Reading mutations in a minibinder against a Clostridium CARDB domain-containing protein

The target, a CARDB domain-containing protein from Clostridium, or possibly one domain of it: MYVIPQVLPTIFVVNKSDQDLEDIFITIEDYRAKDPKIKKIKCGDTKTISIYNRGYAGTKALYLYHYDKNNVKHQYIIYDQMTAGYCNNIRVLITSVDKTGSLHFSVTLDYDNTRTH

The starting binder, 92 residues long: SLFEKMSKEEKEEFLLEIEREMVNFYEFLEKEGVKLEIKEFIMVLDLDDTTGLEVMKDNIEFLIRELEEQERDNSKFIEILREIYQKIKDVI

The predicted pose of the binder on its target:
């Protein structure tokens, strides 16, 4: 083994929008624990977070969510094949925030097990 | 901090070690049938400072308190968490 592999999925959230993002949450369908939260992602920055994805059977959706200025929840599927033990990187590129508070983004998978950004 | 003085490779290896230990801990809890209503495993991978490790330290403190409040004797799980906590504290 030439590189110590990660054992949890790492989500890279890249802020390419024109505004700072606050309180970005990650969760898995039917998650029974506190959802991980990224407190702030400045314009042009990338933040990374992992999530505990074990102890369940089958496949589940991985969500990213946040609340707009009117406290309305906006939730998105960022990966729909999350199995227990999946550990590859997931990159969410946020390109804009529209007038309704919705994020526009794309997702790519990174099968390199190193935690580079 | 000692963490901030590490090379990028040393930082990544340390964070992966902590991640593996926490995953092993959660799997041990599950094997032993311990139900913990709040599981929080957050690793903010900012290699330029200790913010992610400080969050992890606080989460471990929370988990220890949750285990102490249960009626069963959780001392073996708490001991494991304290060892991980100390590794983090030693570098921040």
């Amino acid at each position: 083994m030439y590189v110590i592999p990660q054992v949890l999925p790492t989500i890279f959230v890249v802020n390419k929008s024109d505004q700072d993002l606050e309180d970005i949450f990650i969760t898995i369908e039917d998650y029974r624990a506190k959802d991980p939260k990224i407190k702030k992602i400045k314009c042009g920055d990338t933040k990374t977070i992992s999530i505990y994805n074990r102890g369940y059977a089958g496949t589940k959706a991985l969500y990213l969510y946040h609340y707009d200025k009117n406290n309305v929840k906006h939730q998105y599927i960022i990966y729909d094949q999350m199995t227990a033990g999946y550990c590859n990187n997931i990159r969410v590129l946020i390109t804009s925030v529209d007038k309704t508070g919705s994020l526009h983004f794309s997702v790519t998978l990174d099968y390199d097990n190193t935690r580079t950004h | 901090s000692l963490f901030e003085k590490m090379s990028k490779e040393e930082k990544e290896e340390f964070l992966l070690e902590i991640e593996r230990e926490m995953v092993n801990f959660y799997e041990f809890l599950e094997k032993e049938g311990v139900k913990l209503e709040i599981k929080e495993f957050i690793m903010v991978l900012d290699l330029d400072d200790t913010t992610g490790l400080e969050v992890m330290k606080d989460n471990i403190e929370f988990l220890i308190r949750e285990l102490e409040e249960q009626e069963r004797d959780n001392s073996k799980f708490i001991e494991i968490l304290r060892e991980i906590y100390q590794k983090i504290k030693d570098v921040i």

The site combines an exposed target strand, running from K47 to Y52, with neighboring loops. The binder's first helix lies against target L8, Y52 and R54, while its short strand and flanking loops reach target K34, P36, T48 and I49. Several binder carboxylates pair with the site's lysines and arginines.

All structures and outcomes here are computational predictions, and none comes from an experiment. Each candidate is made from the incumbent, the best design so far, and compared with it.

Binder V23, in the first helix, rests against target V7, L8, Y52 and R54. Binder L45, in a loop, contacts target T48 and R115 and hydrogen-bonds to T48 through its backbone. What is your call on V23K with L45F: keep, cut, or indifferent? Cut; predicted binding worsens greatly. The candidate has no reliable placement on the target, so its contacts cannot be read. A charge in the largely nonpolar patch around binder position 23 is a plausible cause, but the mutations are not tested separately.

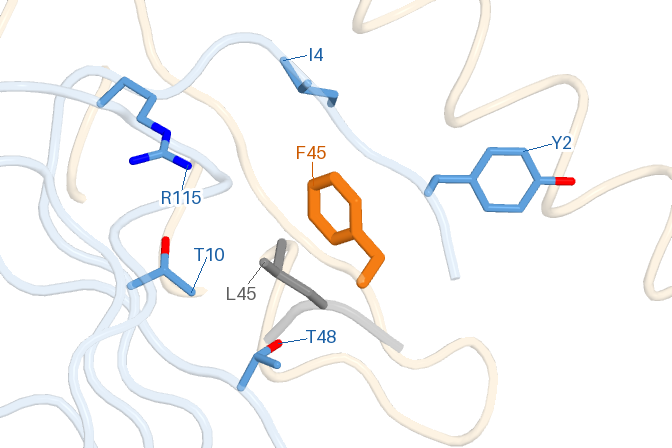
Binder L45F near target Y2, I4, T10, T48 and R115, with the old side chain gray, the new one orange and target residues blue. These views use one predicted model apiece and draw its polar contacts as dashes; only those that persist from model to model count as bonds in the text.

In the first helix, binder L15 only grazes target R115, and binder E30 grazes target Y52 and G55. Does predicted binding rise after L15F with E30A? No, it falls, and the incumbent stays. The modelled complex becomes uncertain, and such faint original contacts do not explain why.

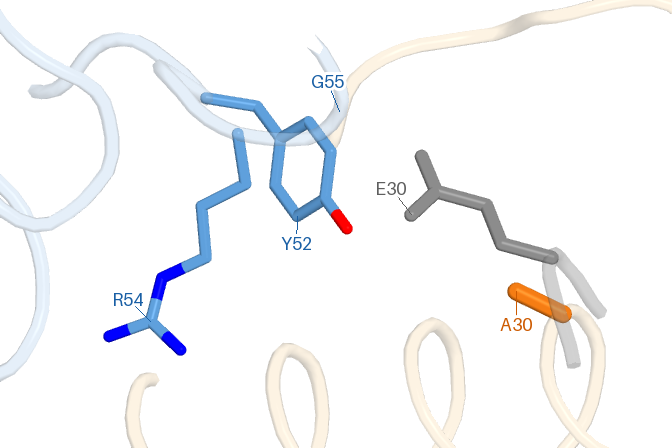
Binder E30A near target Y52, R54 and G55.

Binder E12, in the first helix, brushes target R115 and T116, while binder L45 lies against target T48 and R115. Do E12I and L45Y together tend to improve or spoil binding? They are predicted to improve it, and both pass into the new incumbent. Binder I12 meets target Y2, binder Y45 lies against target T10 and T48, and binder M43 gains a backbone hydrogen bond to target S50. Either mutation may help by covering more surface. Since a ring is acceptable at binder position 45, V23K looks the likelier cause of the first candidate's loss.

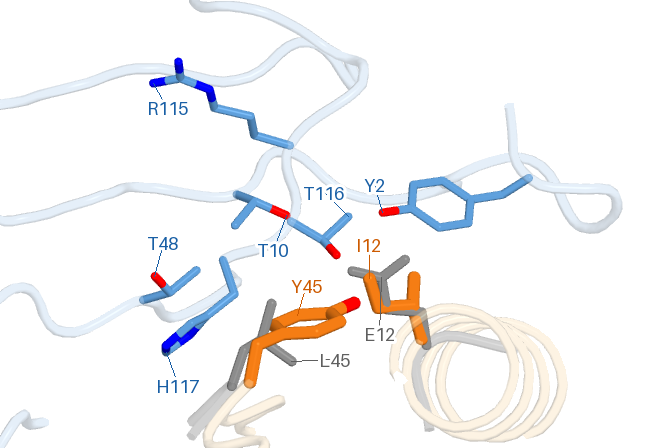
Binder L45Y and E12I with target Y2, T10, T48, R115, T116 and H117.

Binder I38 sits in the loop before the strand, just within reach of target K34. Is predicted binding up, down, or flat after I38F? Flat, so the mutation is left behind. The phenylalanine also just skims target K34, and the backbone bond from binder M43 to target S50 is lost. The larger side chain apparently finds nothing more to cover.

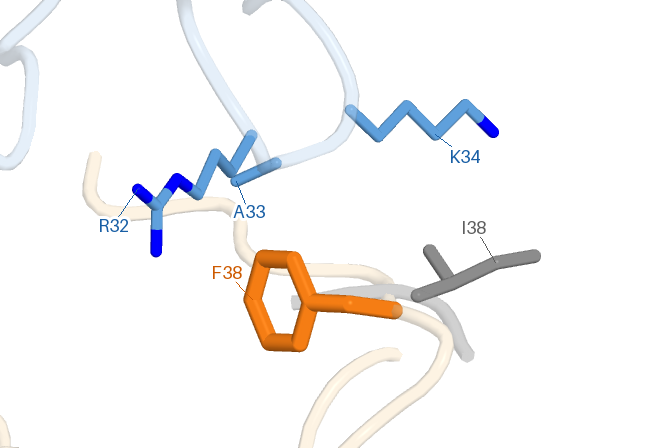
Binder I38F beside target R32, A33 and K34.

In the same loop, binder E40 leans on target K34. Keep, cut, or indifferent for E40G? Keep; predicted binding improves greatly, and this candidate becomes the incumbent. Binder G40 makes a backbone-to-backbone hydrogen bond with target R32, as binder F41 now does with target Y52. Binder I42 reaches target I51 and binder F62 meets target K34, while the first helix gives up contacts with target Q6 and V7. Glycine can adopt backbone angles that other residues resist, which probably lets the binder's strand pair more fully with the target's.

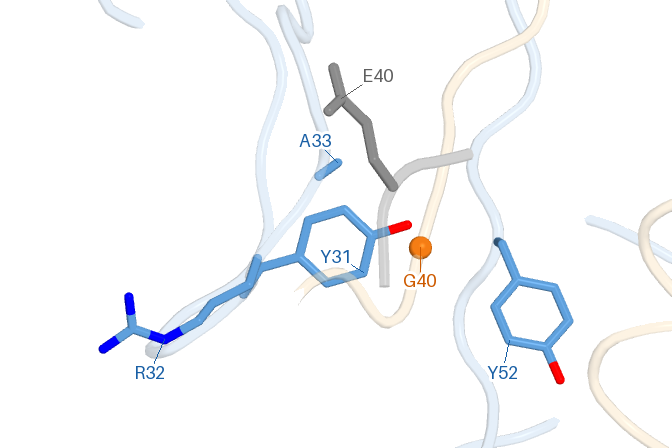
Binder E40G with target Y31, R32, A33 and Y52, the earlier binder laid onto the candidate's pose.

Binder N59, in the second helix, makes only glancing contact with target K34. Does binding rise after N59H? No, it is predicted to fall, and asparagine stays. The histidine finds no stable partner, binder F62 leaves target K34, and binder I38 leaves target A33. The ring may fit poorly beside this target loop and unsettle its neighbors.

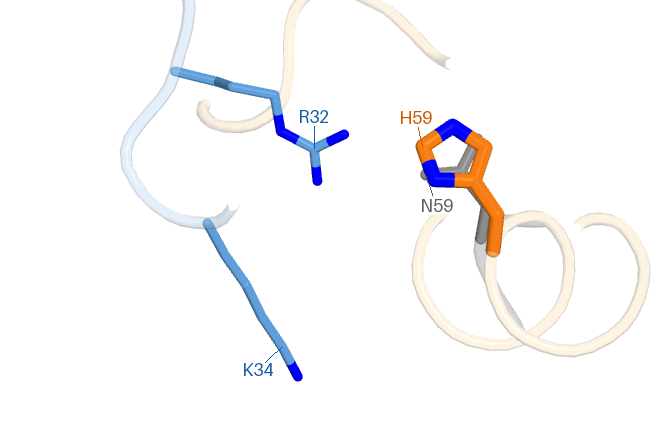
Binder N59H near target R32 and K34.

Binder D46, in the loop after the strand, forms a salt bridge with target K47. Would you expect D46L to improve or spoil binding? It spoils predicted binding badly and is dropped. No dependable bound arrangement emerges. Leucine cannot pair with lysine's positive charge, which suggests that the salt bridge helps anchor this end of the strand.

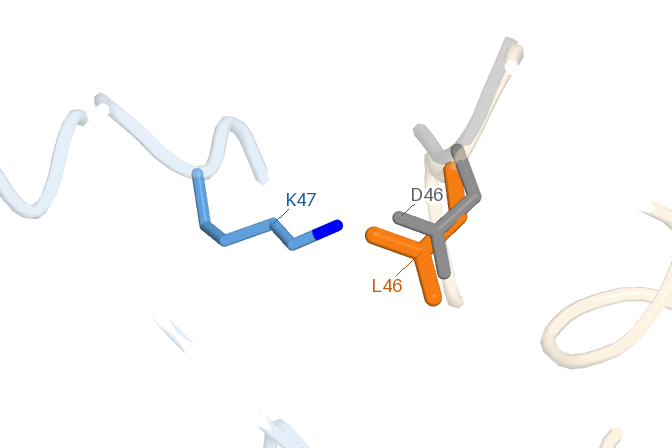
Binder D46L near target K47, the candidate laid onto the earlier design's pose.

Binder Y26, in the first helix, rests on target Y52. Up, down, or flat after Y26H? Flat in the prediction, so the incumbent keeps tyrosine. Histidine lies against the same target residue, and its smaller aromatic ring seems to serve about as well.

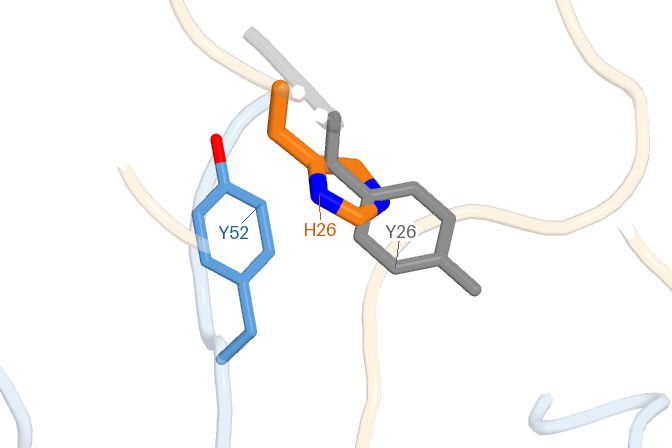
Binder Y26H beside target Y52.

Binder I38 now contacts target R32 and A33, and binder G40 bonds to the backbone of target R32. What is your call on I38N with G40V: keep, cut, or indifferent? Cut; computed binding worsens sharply. Neither new residue holds on to the target, and the contacts that binder F41, I42 and F62 gained with glycine disappear, although binder E19 picks up bonds to target V7 and L8. Branched valine plausibly restricts the loop, but losing the nonpolar isoleucine may also contribute.

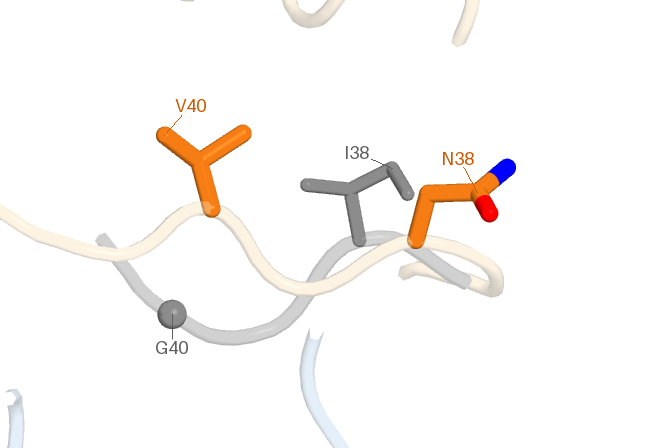
Binder G40V and I38N, the earlier binder laid onto the candidate's pose.

Binder M43, in the strand, shares a backbone hydrogen bond with target S50. Does predicted binding rise after M43F? No, it falls steeply, and methionine stays. The candidate cannot be placed with any certainty. Although the bond belongs to the backbone, a rigid ring may not fit where flexible methionine lets the strands meet.

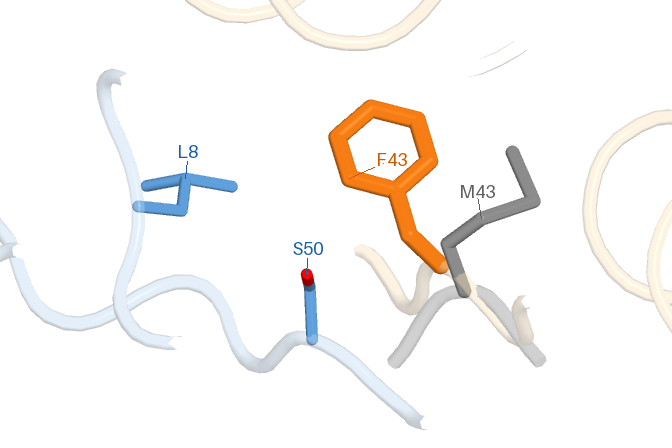
Binder M43F near target L8 and S50.

Back in the second helix, binder N59 still only brushes target K34. Does N59W tend to improve or spoil binding? It is predicted to spoil it severely and is not retained. Tryptophan does settle against target K34 and P36, so the contacts alone do not explain the loss. Taken with N59H, the result suggests that this position suits a small polar side chain better than a ring.

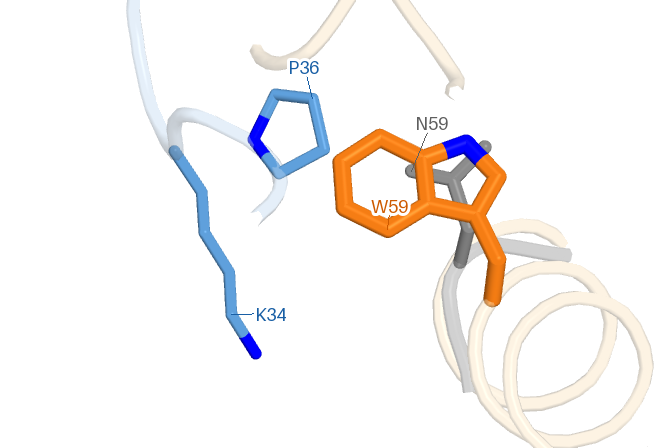
Binder N59W with target K34 and P36.

Binder M43 pairs with the backbone of target S50, and binder T51, in the second helix, touches target K39. Is binding up, down, or flat after M43N with T51E? Far down in the prediction, and neither is kept. Binder E51 forms a salt bridge with target K39, and the first helix adds contacts. However, binder N43 only skims target P36, I49 and S50, and binder F41 loses both its contact with target L8 and its backbone bond to target Y52. Weaker strand pairing probably outweighs the gains, though neither mutation can be blamed alone.

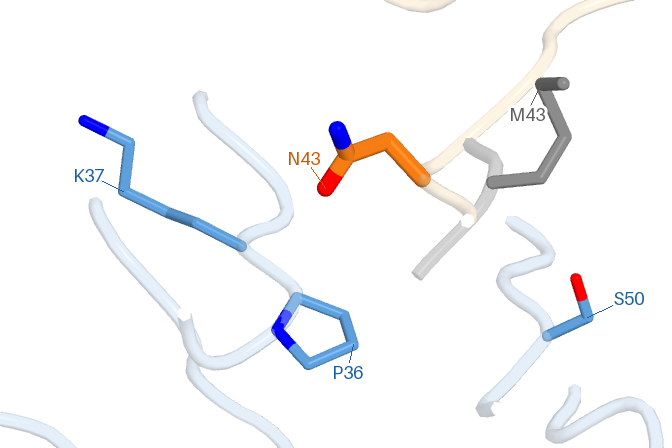
Binder M43N near target P36, K37 and S50.

Binder Y26 still lies against target Y52. Keep, cut, or indifferent for Y26N? Cut; modelled binding worsens greatly. Asparagine still contacts target Y52, but binder F41 loses its backbone bond there, and binder E19 trades its bond to target S50 for one to target V7. Since histidine is tolerated at binder position 26, a flat ring may be what keeps helix and strand seated together.

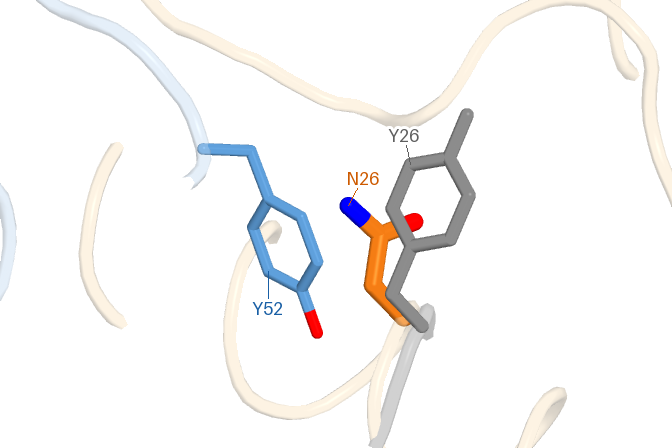
Binder Y26N beside target Y52.

Next along the helix, binder E27 makes a salt bridge with target R54. Does binding rise after E27V? No, it is predicted to fall a long way, and glutamate stays. The binder's position on the target becomes unreliable. Valine removes the charge pair and is less comfortable in a helix, and either could account for the loss.

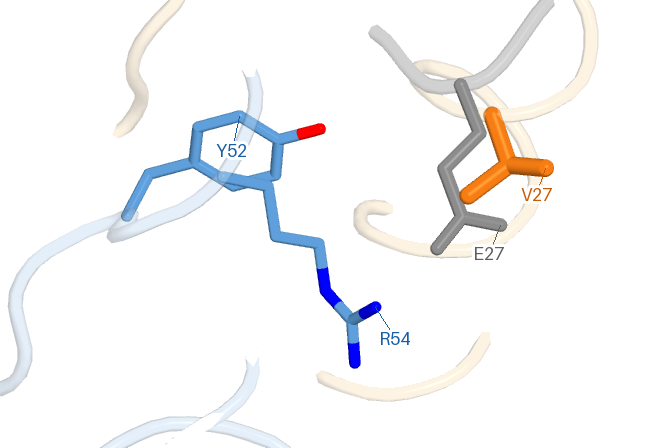
Binder E27V near target Y52 and R54.

Binder V44, in the strand, sits against target I49. Is V44A likely to improve or spoil binding? It spoils computed binding by a wide margin and is discarded. Alanine scarcely reaches target T48 and I49. Binder F41 loses its backbone bond to target Y52, binder I42 leaves target I51, and binder E19 shifts from target S50 to V7 and L8. Valine's nonpolar bulk and preference for strands probably support the whole pairing.

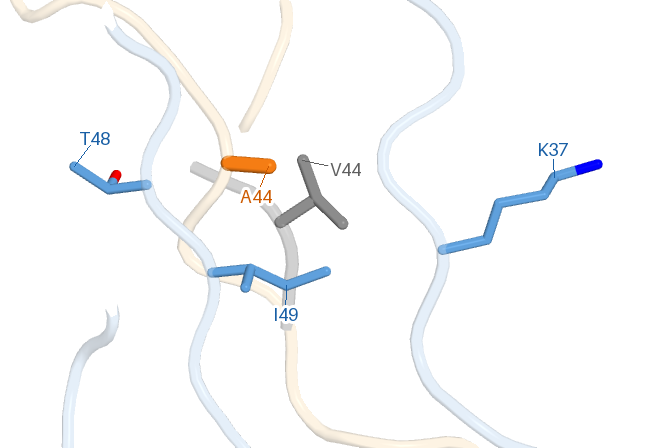
Binder V44A with target K37, T48 and I49.

Binder V55, in the second helix, lightly touches target D35. Up, down, or flat after V55N? Up; predicted binding improves, and the candidate becomes the incumbent. Asparagine hydrogen-bonds to the backbone of target K34 and D35 and rests on target P36. Binder I42 gains contact with target T27 and Y31, including a backbone bond to the latter, while binder I38 leaves target A33. An amide can satisfy exposed backbone groups as valine cannot, which likely explains the gain.

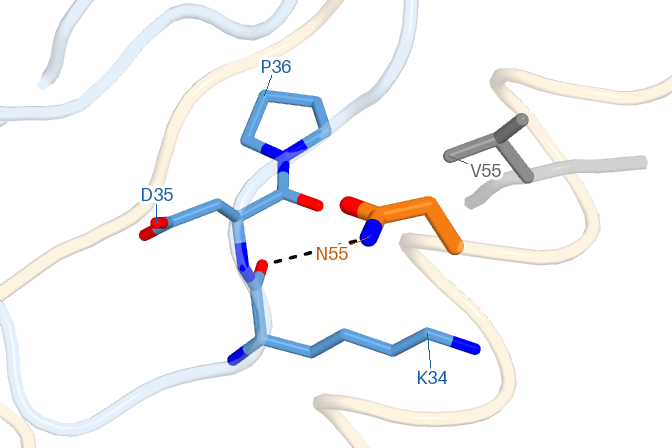
Binder V55N with target K34, D35 and P36.

The best design overall carries E12I, E40G, L45Y and V55N. It is predicted to bind far better than the starting binder, with a confidently modelled interface. Its sequence is: SLFEKMSKEEKIEFLLEIEREMVNFYEFLEKEGVKLEIKGFIMVYDLDDTTGLENMKDNIEFLIRELEEQERDNSKFIEILREIYQKIKDVI

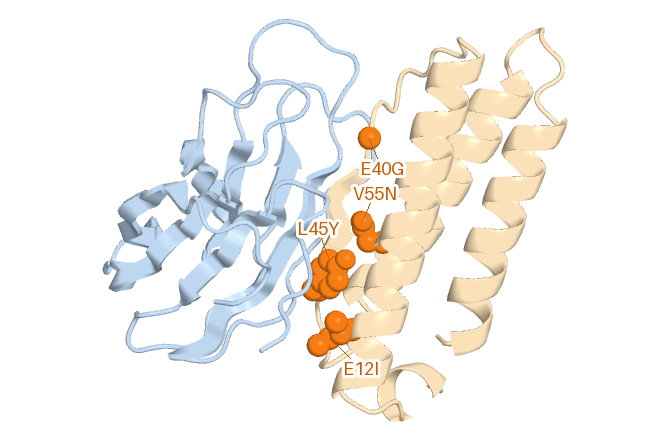
The whole final complex, with the target pale blue, the binder pale orange and side chains that differ from the start as orange spheres.

Against this target, the predictions favor a binder that pairs backbone to backbone with the exposed strand, placing binder F41, M43 and Y45 opposite target Y52, S50 and T48. They favor glycine at binder position 40, flexible methionine at 43, and branched nonpolar residues at 42 and 44. Binder I12 and Y45 help as a pair, with their separate shares unknown.

Around that strand, the favored design sets nonpolar binder V23 against target L8 and Y52, with an aromatic ring at binder position 26. Acidic binder E19, E27 and D46 meet target R115, R54 and K47, respectively, and asparagines at binder positions 55 and 59 bond to the target loop around K34. The predictions argue against replacing the acids at binder positions 27 and 46 with nonpolar residues, putting rings at 43 or 59, shrinking 44, or removing the ring at 26. They also discourage gaining outlying contacts at the expense of the strand pairing.